# Fitting a minibinder to an ArsR family regulator

The starting design is a 70-residue, three-helix minibinder that sits against an ArsR family transcriptional regulator from Halorubrum.

Target: MSINNTPETRAFLSVLEAMDGPATMADIRKRTSLNEDKRHYQFKKLEKAGIINVEYKEWGGTSTAPMKEAQLTESGEELLESGFLDEETSEFERANVDIVELAEEVRTYNEFLKNSVYEDVKTLTKRVADLEEQITK

Starting design: SSKEEKRIMRLAERLAKLLQGDIKDPDTHYKILYTMRKIARKIIKMYKKGEYLKEKEMDIVMELFDEFLN

Predicted starting complex, target first:
Amino acid sequence: MSINNTPETRAFLSVLEAMDGPATMADIRKRTSLNEDKRHYQFKKLEKAGIINVEYKEWGGTSTAPMKEAQLTESGEELLESGFLDEETSEFERANVDIVELAEEVRTYNEFLKNSVYEDVKTLTKRVADLEEQITK
Amino acid sequence: SSKEEKRIMRLAERLAKLLQGDIKDPDTHYKILYTMRKIARKIIKMYKKGEYLKEKEMDIVMELFDEFLN
């Protein structure tokens, strides 16, 4: 089952990728510019194509009505792994990006990766190797 | 975890291909930065959960970042 790679579909699926888990109709409303009709259309299209599962959530005492919630299926995960979202290809997305801010953000992340994350990976790798040596004696 | 590792390394492969192109082209430059941000955000998300790439995988990512940023 194939689906067209349109800006609206990418916007919808980008929310699911970013949350790394289920996303409600409210989550999609907050994080995209999709209007109500477009959000309902994407829920219907993607569920029919087998890309998402749709469930209705009850919100205890804080909600008066069930909320739609989308979660990627295995096919949806494969679609994303195939690169469906790899291209920031919509003219709309590109027009809304401040390239200077993006570059600054990347440099900030790189410093954090280098100084914290990578150092911890090296340390953990050494500790595991030391522990393995102790066990084999 | 292995799903996130696969996604990260797939993005790293894409970054490597972009870096072999004309990096002075504005569109390519944008795609490189966008891809780098996506990789970094995923690694940091894992890190906040106490999850890590393997050292060899992290070596690859950091080498690619150094290639463009330095």

Binder helix 1 faces acidic target residues, helix 2 runs along a largely hydrophobic target helix, and helix 3 meets that helix between Arg107 and Thr125. Throughout, Glu17, Ala18, Met19, Asp20 and everything numbered above 70 belong to the target; the other residues named are the binder's.

All structures and outcomes here are computed, not measured. Each round changes the incumbent, the best design so far, and only predicted improvements carry forward.

## The middle helix and its neighbours

Round 1. Is binding enhanced by isoleucine in place of Arg41 and methionine in place of Tyr52?

Prediction: No, essentially unaltered. Ile41 still rests against target Tyr109 but gives up a hydrogen bond to it and a salt bridge to Glu105. Met52 keeps Asp120 and Val121 but misses Leu124. The contacts don't explain why these losses are tolerated.

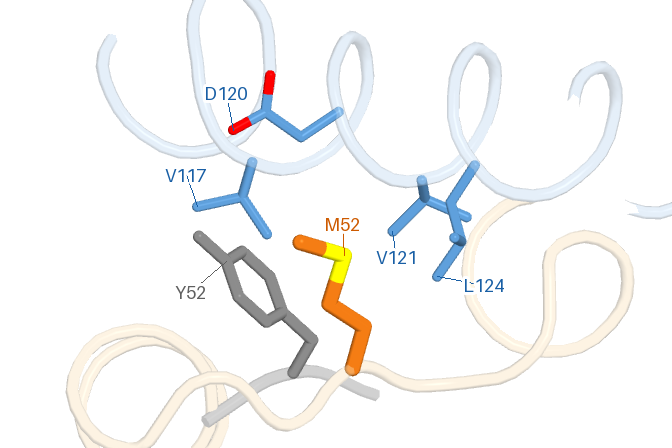
Methionine (orange) in place of Tyr52 (gray), with target Asp120, Val121 and Leu124 (blue). These views use one predicted model apiece and draw its polar contacts as dashes; some don't hold up in repeat predictions, and the text doesn't count them.

Round 2. In which direction do leucine in place of Tyr34 and leucine in place of Met58 push binding?

Prediction: Upward. Tyr34 lies against target Glu88, whereas Leu34 reaches Glu17, Ala18 and Leu102, plausibly a better home for a hydrophobic side chain. Leu58 trades Leu113 for Val121. Either could be responsible, and both enter the incumbent.

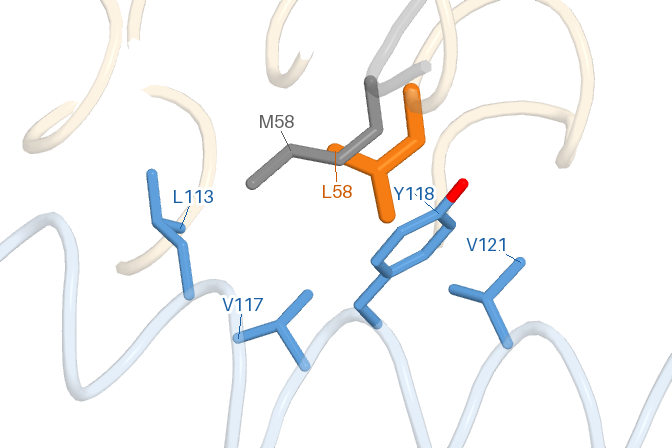
Leucine in place of Met58, with target Leu113, Val117, Tyr118 and Val121.

Round 3. With methionine in place of Lys3 and isoleucine in place of Arg41, is binding better, worse or the same?

Prediction: Worse. Met3 loses the salt bridge to target Glu74, Ile41 loses those to Asp20 and Glu105, and the binder shifts. Removing positive charge probably costs it on this acidic surface.

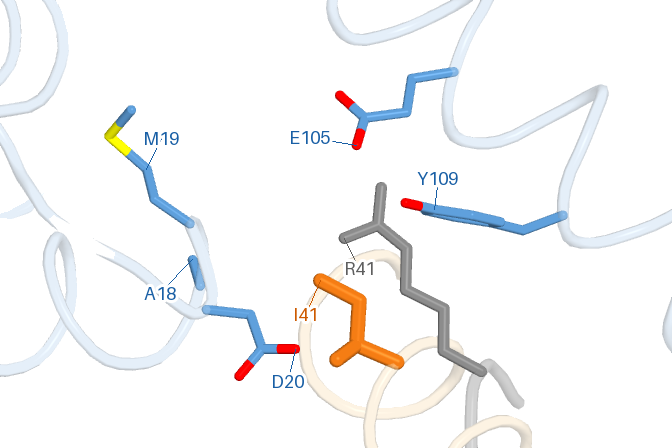
Isoleucine in place of Arg41, with target Asp20, Glu105 and Tyr109.

## Along the target's hydrophobic helix

Round 4. What is the outcome of lysine in place of Arg10 and histidine in place of Phe65?

Prediction: Greatly impaired binding. Arg10 pairs with target Glu81, and Phe65 lies against Asn110 and Leu113. Neither replacement holds a lasting contact, and the binder moves. Histidine may be too polar for the Leu113 patch.

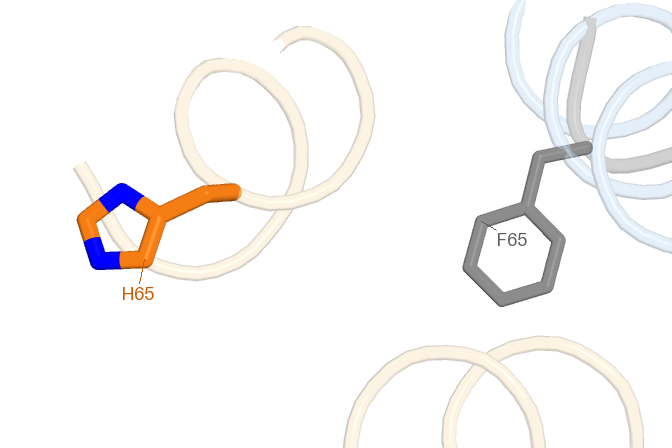
Histidine in place of Phe65, with the old binder overlaid on the new pose.

Round 5. Is binding enhanced by valine in place of Leu33 and phenylalanine in place of Leu69?

Prediction: No, greatly diminished. The shorter Val33 no longer reaches target Val106. Phe69 does, but loses the backbone hydrogen bond to Arg107. Both changes stay hydrophobic, suggesting that shape matters too.

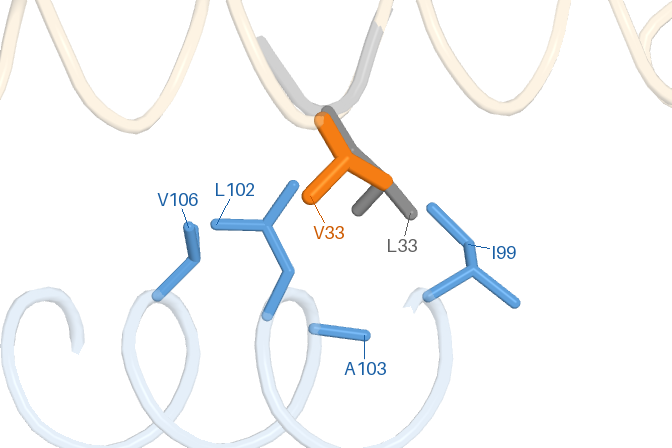
Valine in place of Leu33, with target Ile99, Leu102, Ala103 and Val106.

Round 6. Which way does binding move with glutamate in place of Met36 and aspartate in place of Tyr52?

Prediction: Downward. Glu36 still meets target Val106, a probably unfavorable pairing of charge and hydrocarbon. Asp52 loses tyrosine's contacts with Asp120, Val121 and Leu124.

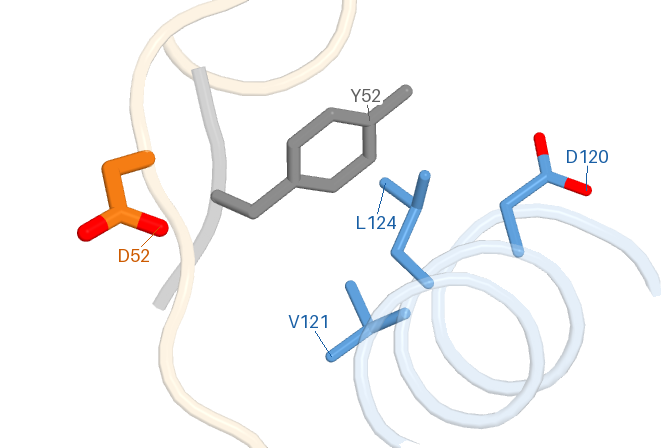
Aspartate in place of Tyr52, with target Asp120, Val121 and Leu124.

Round 7. With valine in place of Leu58 and glutamate in place of Leu69, is binding better, worse or the same?

Prediction: Far worse. The incumbent's Leu58 covers target Val117, Tyr118 and Val121, while Leu69 meets Arg107 and Asn110. The variant cannot be placed reliably, so lost hydrophobic packing is only a guess.

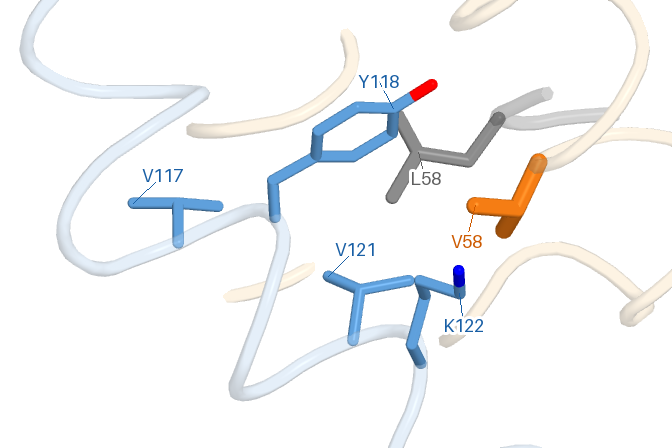
Valine in place of Leu58, with target Val117, Tyr118 and Val121.

## Charged and aromatic contacts

Round 8. What comes of alanine in place of Arg7 and tryptophan in place of Arg41?

Prediction: Impaired binding. Ala7 only grazes target Glu81, losing that salt bridge and a hydrogen bond to the Glu74 backbone. Trp41 preserves the Tyr109 interactions but cannot pair with Asp20 or Glu105. Lost charge is a likely cause.

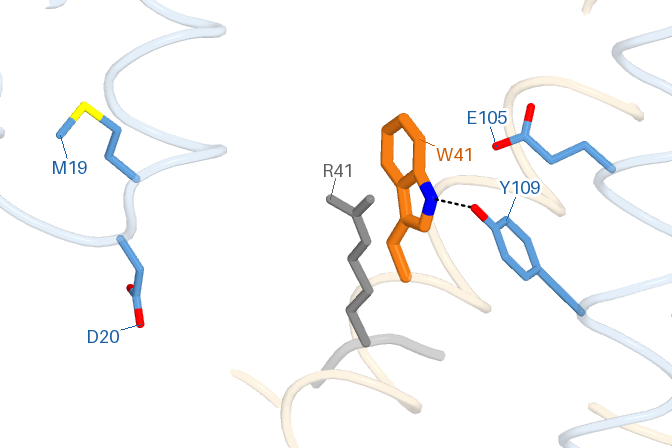
Tryptophan in place of Arg41, with target Asp20, Glu105 and Tyr109.

Round 9. Is binding enhanced by asparagine in place of Tyr30 and methionine in place of Leu58?

Prediction: No, greatly diminished. Tyr30 covers target Ile99 and Leu102, which a small polar asparagine would probably do poorly. Leu58's packing around Val117 may change too, but the variant's position is too uncertain to tell.

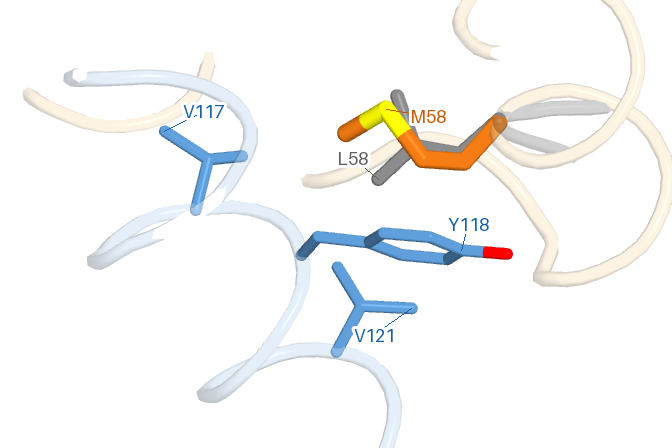
Methionine in place of Leu58, overlaid on the incumbent's pose, with target Val117, Tyr118 and Val121.

Round 10. In which direction do leucine in place of Lys31 and glutamate in place of Tyr47 push binding?

Prediction: Steeply downward. Leu31 touches target Thr89 but loses hydrogen bonds to the Leu85 and Glu87 backbone. Tyr47 nestles against Phe112, Ser116 and Val117 and hydrogen-bonds to Asp120. Glu47 forfeits all this and probably repels Asp120.

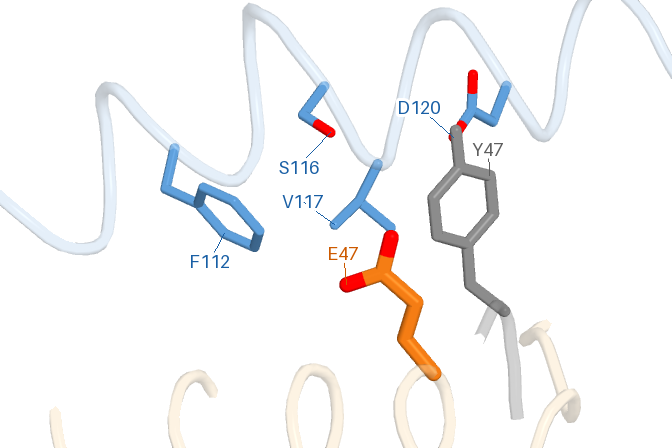
Glutamate in place of Tyr47, with target Phe112, Ser116, Val117 and Asp120.

Round 11. With isoleucine in place of Arg7 and phenylalanine in place of Tyr47, is binding better, worse or the same?

Prediction: Far worse. No trustworthy arrangement emerges, leaving only chemistry to suggest why: isoleucine cannot form Arg7's salt bridge to target Glu81, and phenylalanine lacks the hydroxyl that Tyr47 offers Asp120.

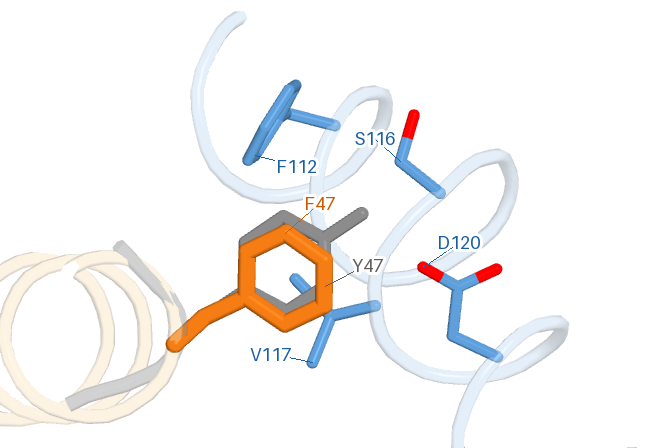
Phenylalanine in place of Tyr47, overlaid on the incumbent's pose, with target Phe112 and Asp120.

Round 12. What is the outcome of asparagine in place of Arg41 and serine in place of Glu55?

Prediction: Greatly impaired binding. Asn41 hydrogen-bonds to target Asp20 and Tyr109, perhaps a poor substitute for arginine's salt bridges. Ser55 leaves Val121 for Thr125 and a hydrogen bond to Lys122. The contacts don't fully explain so large a drop.

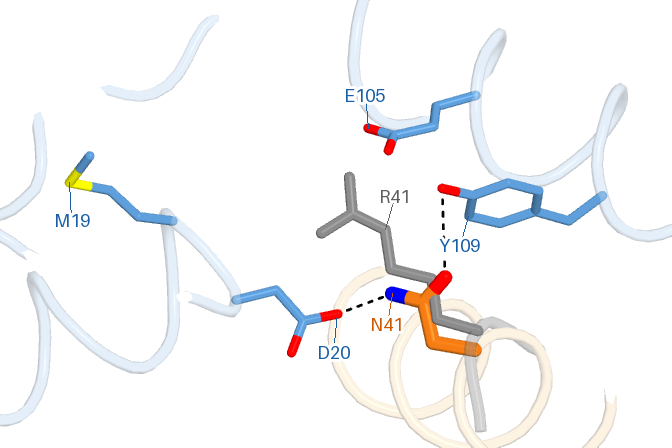
Asparagine in place of Arg41, with target Asp20, Glu105 and Tyr109.

Round 13. Is binding enhanced by tyrosine in place of Lys38 and proline in place of Ala40?

Prediction: No, greatly diminished. Tyr38 exchanges salt bridges to target Asp20 and Glu77 for contact with Glu17, Leu80 and Glu81. Pro40 keeps Tyr109 and adds Leu113, but proline interrupts backbone hydrogen bonding and may strain helix 2.

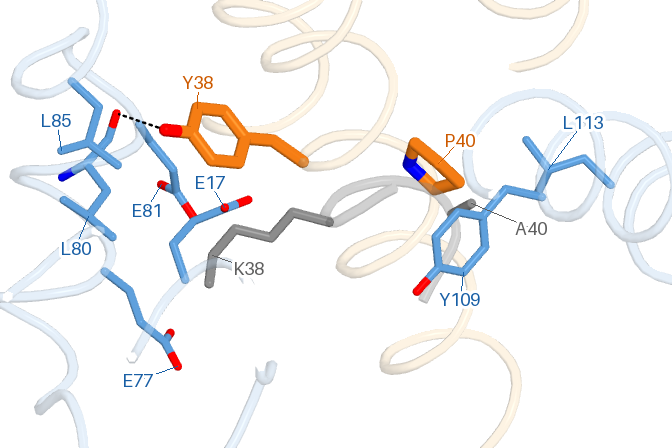
Tyrosine in place of Lys38 and proline in place of Ala40, with target Glu17, Glu77, Glu81 and Tyr109.

## The target's acidic loop and the interface edges

Round 14. Which way does binding move with methionine in place of both Leu34 and Glu55?

Prediction: Downward. Met34 keeps leucine's partners, and Met55 adds target Tyr118 and Lys122 to its Val121 contact. Binder Met62 loses Tyr118, but the contacts offer no clear explanation.

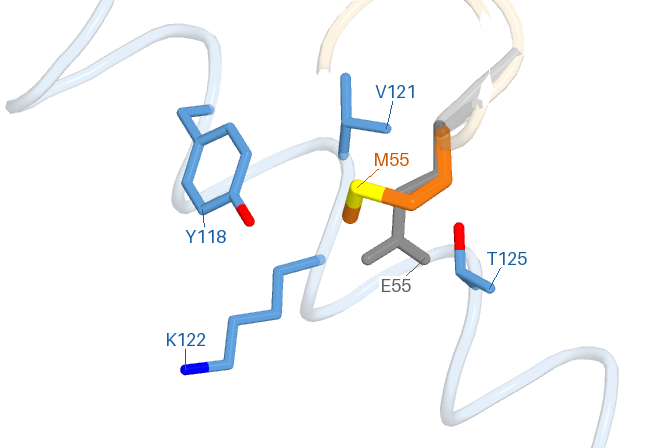
Methionine in place of Glu55, with target Tyr118, Val121 and Lys122.

Round 15. With phenylalanine in place of Asp27 and methionine in place of Leu58, is binding better, worse or the same?

Prediction: Better. Asp27 hydrogen-bonds to target Thr89, whereas Phe27 spreads across Asp86, Glu87, Glu88 and Phe92. Adding an aromatic surface while removing negative charge beside an acidic loop plausibly helps. Met58 regains Leu113, and its presence here casts suspicion on Asn30 in round 9. Both changes enter the incumbent.

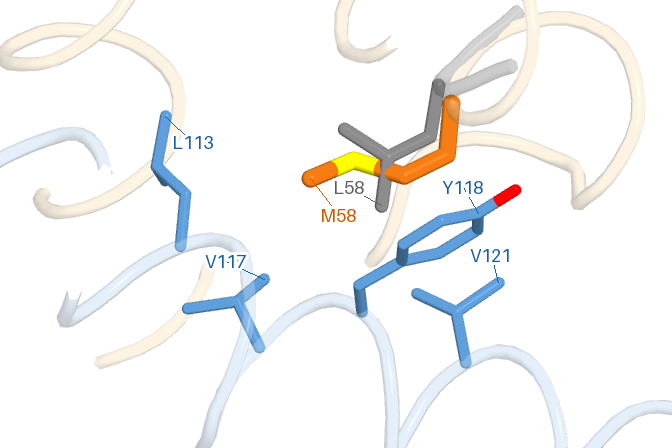
Methionine in place of Leu58, with target Leu113, Val117, Tyr118 and Val121.

Round 16. What comes of isoleucine in place of Arg41 and asparagine in place of Leu69?

Prediction: Impaired binding. Ile41 loses the salt bridges to target Asp20 and Glu105. Asn69 leaves Arg107 and only brushes Asn110. Round 1 tolerates Ile41, which points toward Asn69, though the starting Arg41 has no Asp20 bridge to lose.

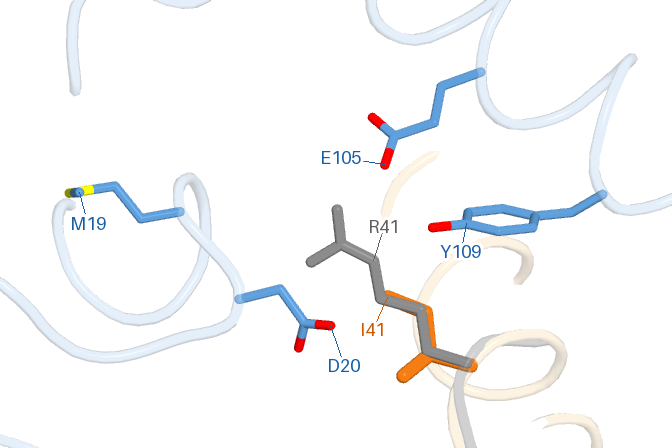
Isoleucine in place of Arg41, with target Met19, Asp20, Glu105 and Tyr109.

Round 17. Is binding enhanced by valine in place of Phe27 and phenylalanine in place of Tyr30?

Prediction: No, diminished. Val27 reaches only target Thr89, giving up phenylalanine's broad footprint. Phe30 retains Phe92, Ile99 and Leu102 but loses Asn96. The smaller side chains may cover this region less well.

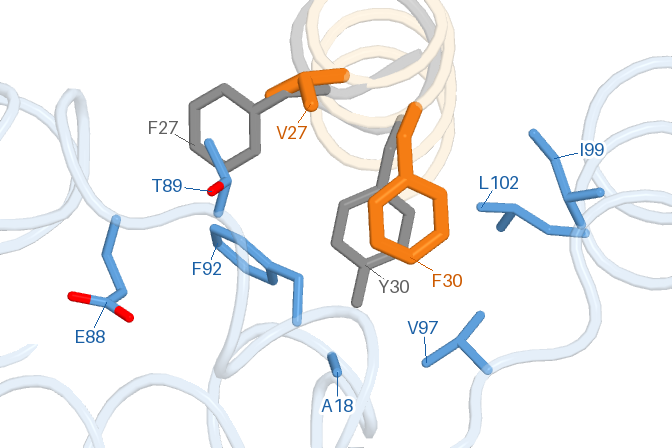
Valine in place of Phe27 and phenylalanine in place of Tyr30, with target Thr89, Phe92, Ile99 and Leu102.

Round 18. In which direction do arginine in place of Lys31 and leucine in place of Glu55 push binding?

Prediction: Nowhere; it stays about level. Arg31 keeps the salt bridge to target Glu17 and adds one to Asp86, but loses the hydrogen bond to Leu85. Leu55 adds Lys122 to Val121 and Thr125. Gains and losses may cancel, and the incumbent stands.

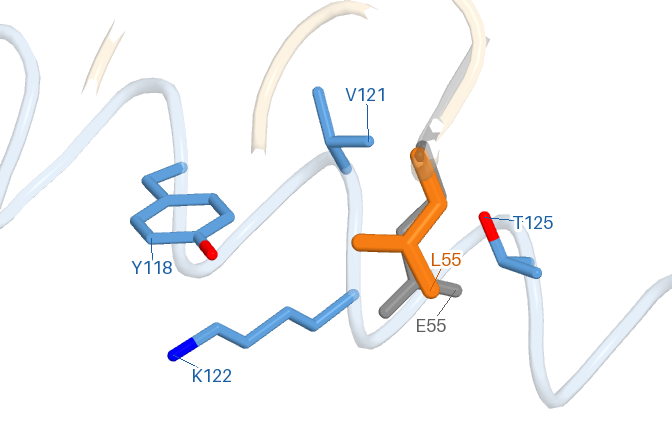
Leucine in place of Glu55, with target Val121, Lys122 and Thr125.

## The whole interface

The best predicted binder comes from round 15. It differs from the start by Phe27 and Leu34, with position 58 back to methionine.

Final design: SSKEEKRIMRLAERLAKLLQGDIKDPFTHYKILLTMRKIARKIIKMYKKGEYLKEKEMDIVMELFDEFLN

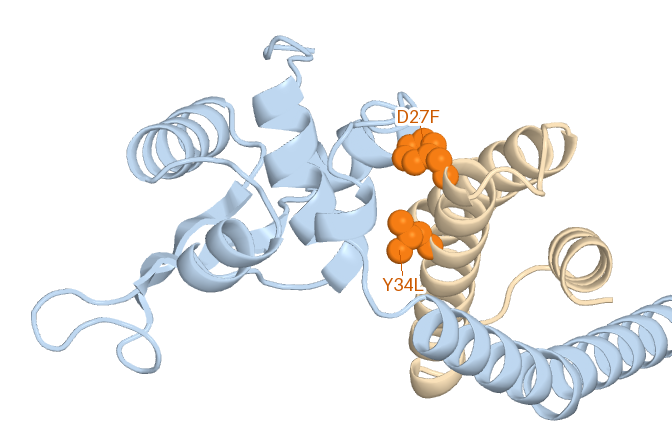
The final complex, with the target pale blue, the binder pale orange, and Phe27 and Leu34 as orange spheres.

Because changes come in pairs, lessons about single positions are inferences. The predictions favor a hydrophobic face along the target helix: leucines at binder positions 33, 34 and 69, methionine at 36, methionine or leucine at 58, and aromatic rings at 30 and 65. They also favor Phe27 beside target Phe92, Tyr47 with its hydroxyl toward Asp120, and a large uncharged residue at 52.

Around that face, they favor positive side chains, notably Arg7, Lys38, Arg41 and lysine or arginine at 31, to meet the target's acids. They argue against negative charge beside Asp120 or Val106, shortening the main packing residues, and proline within helix 2.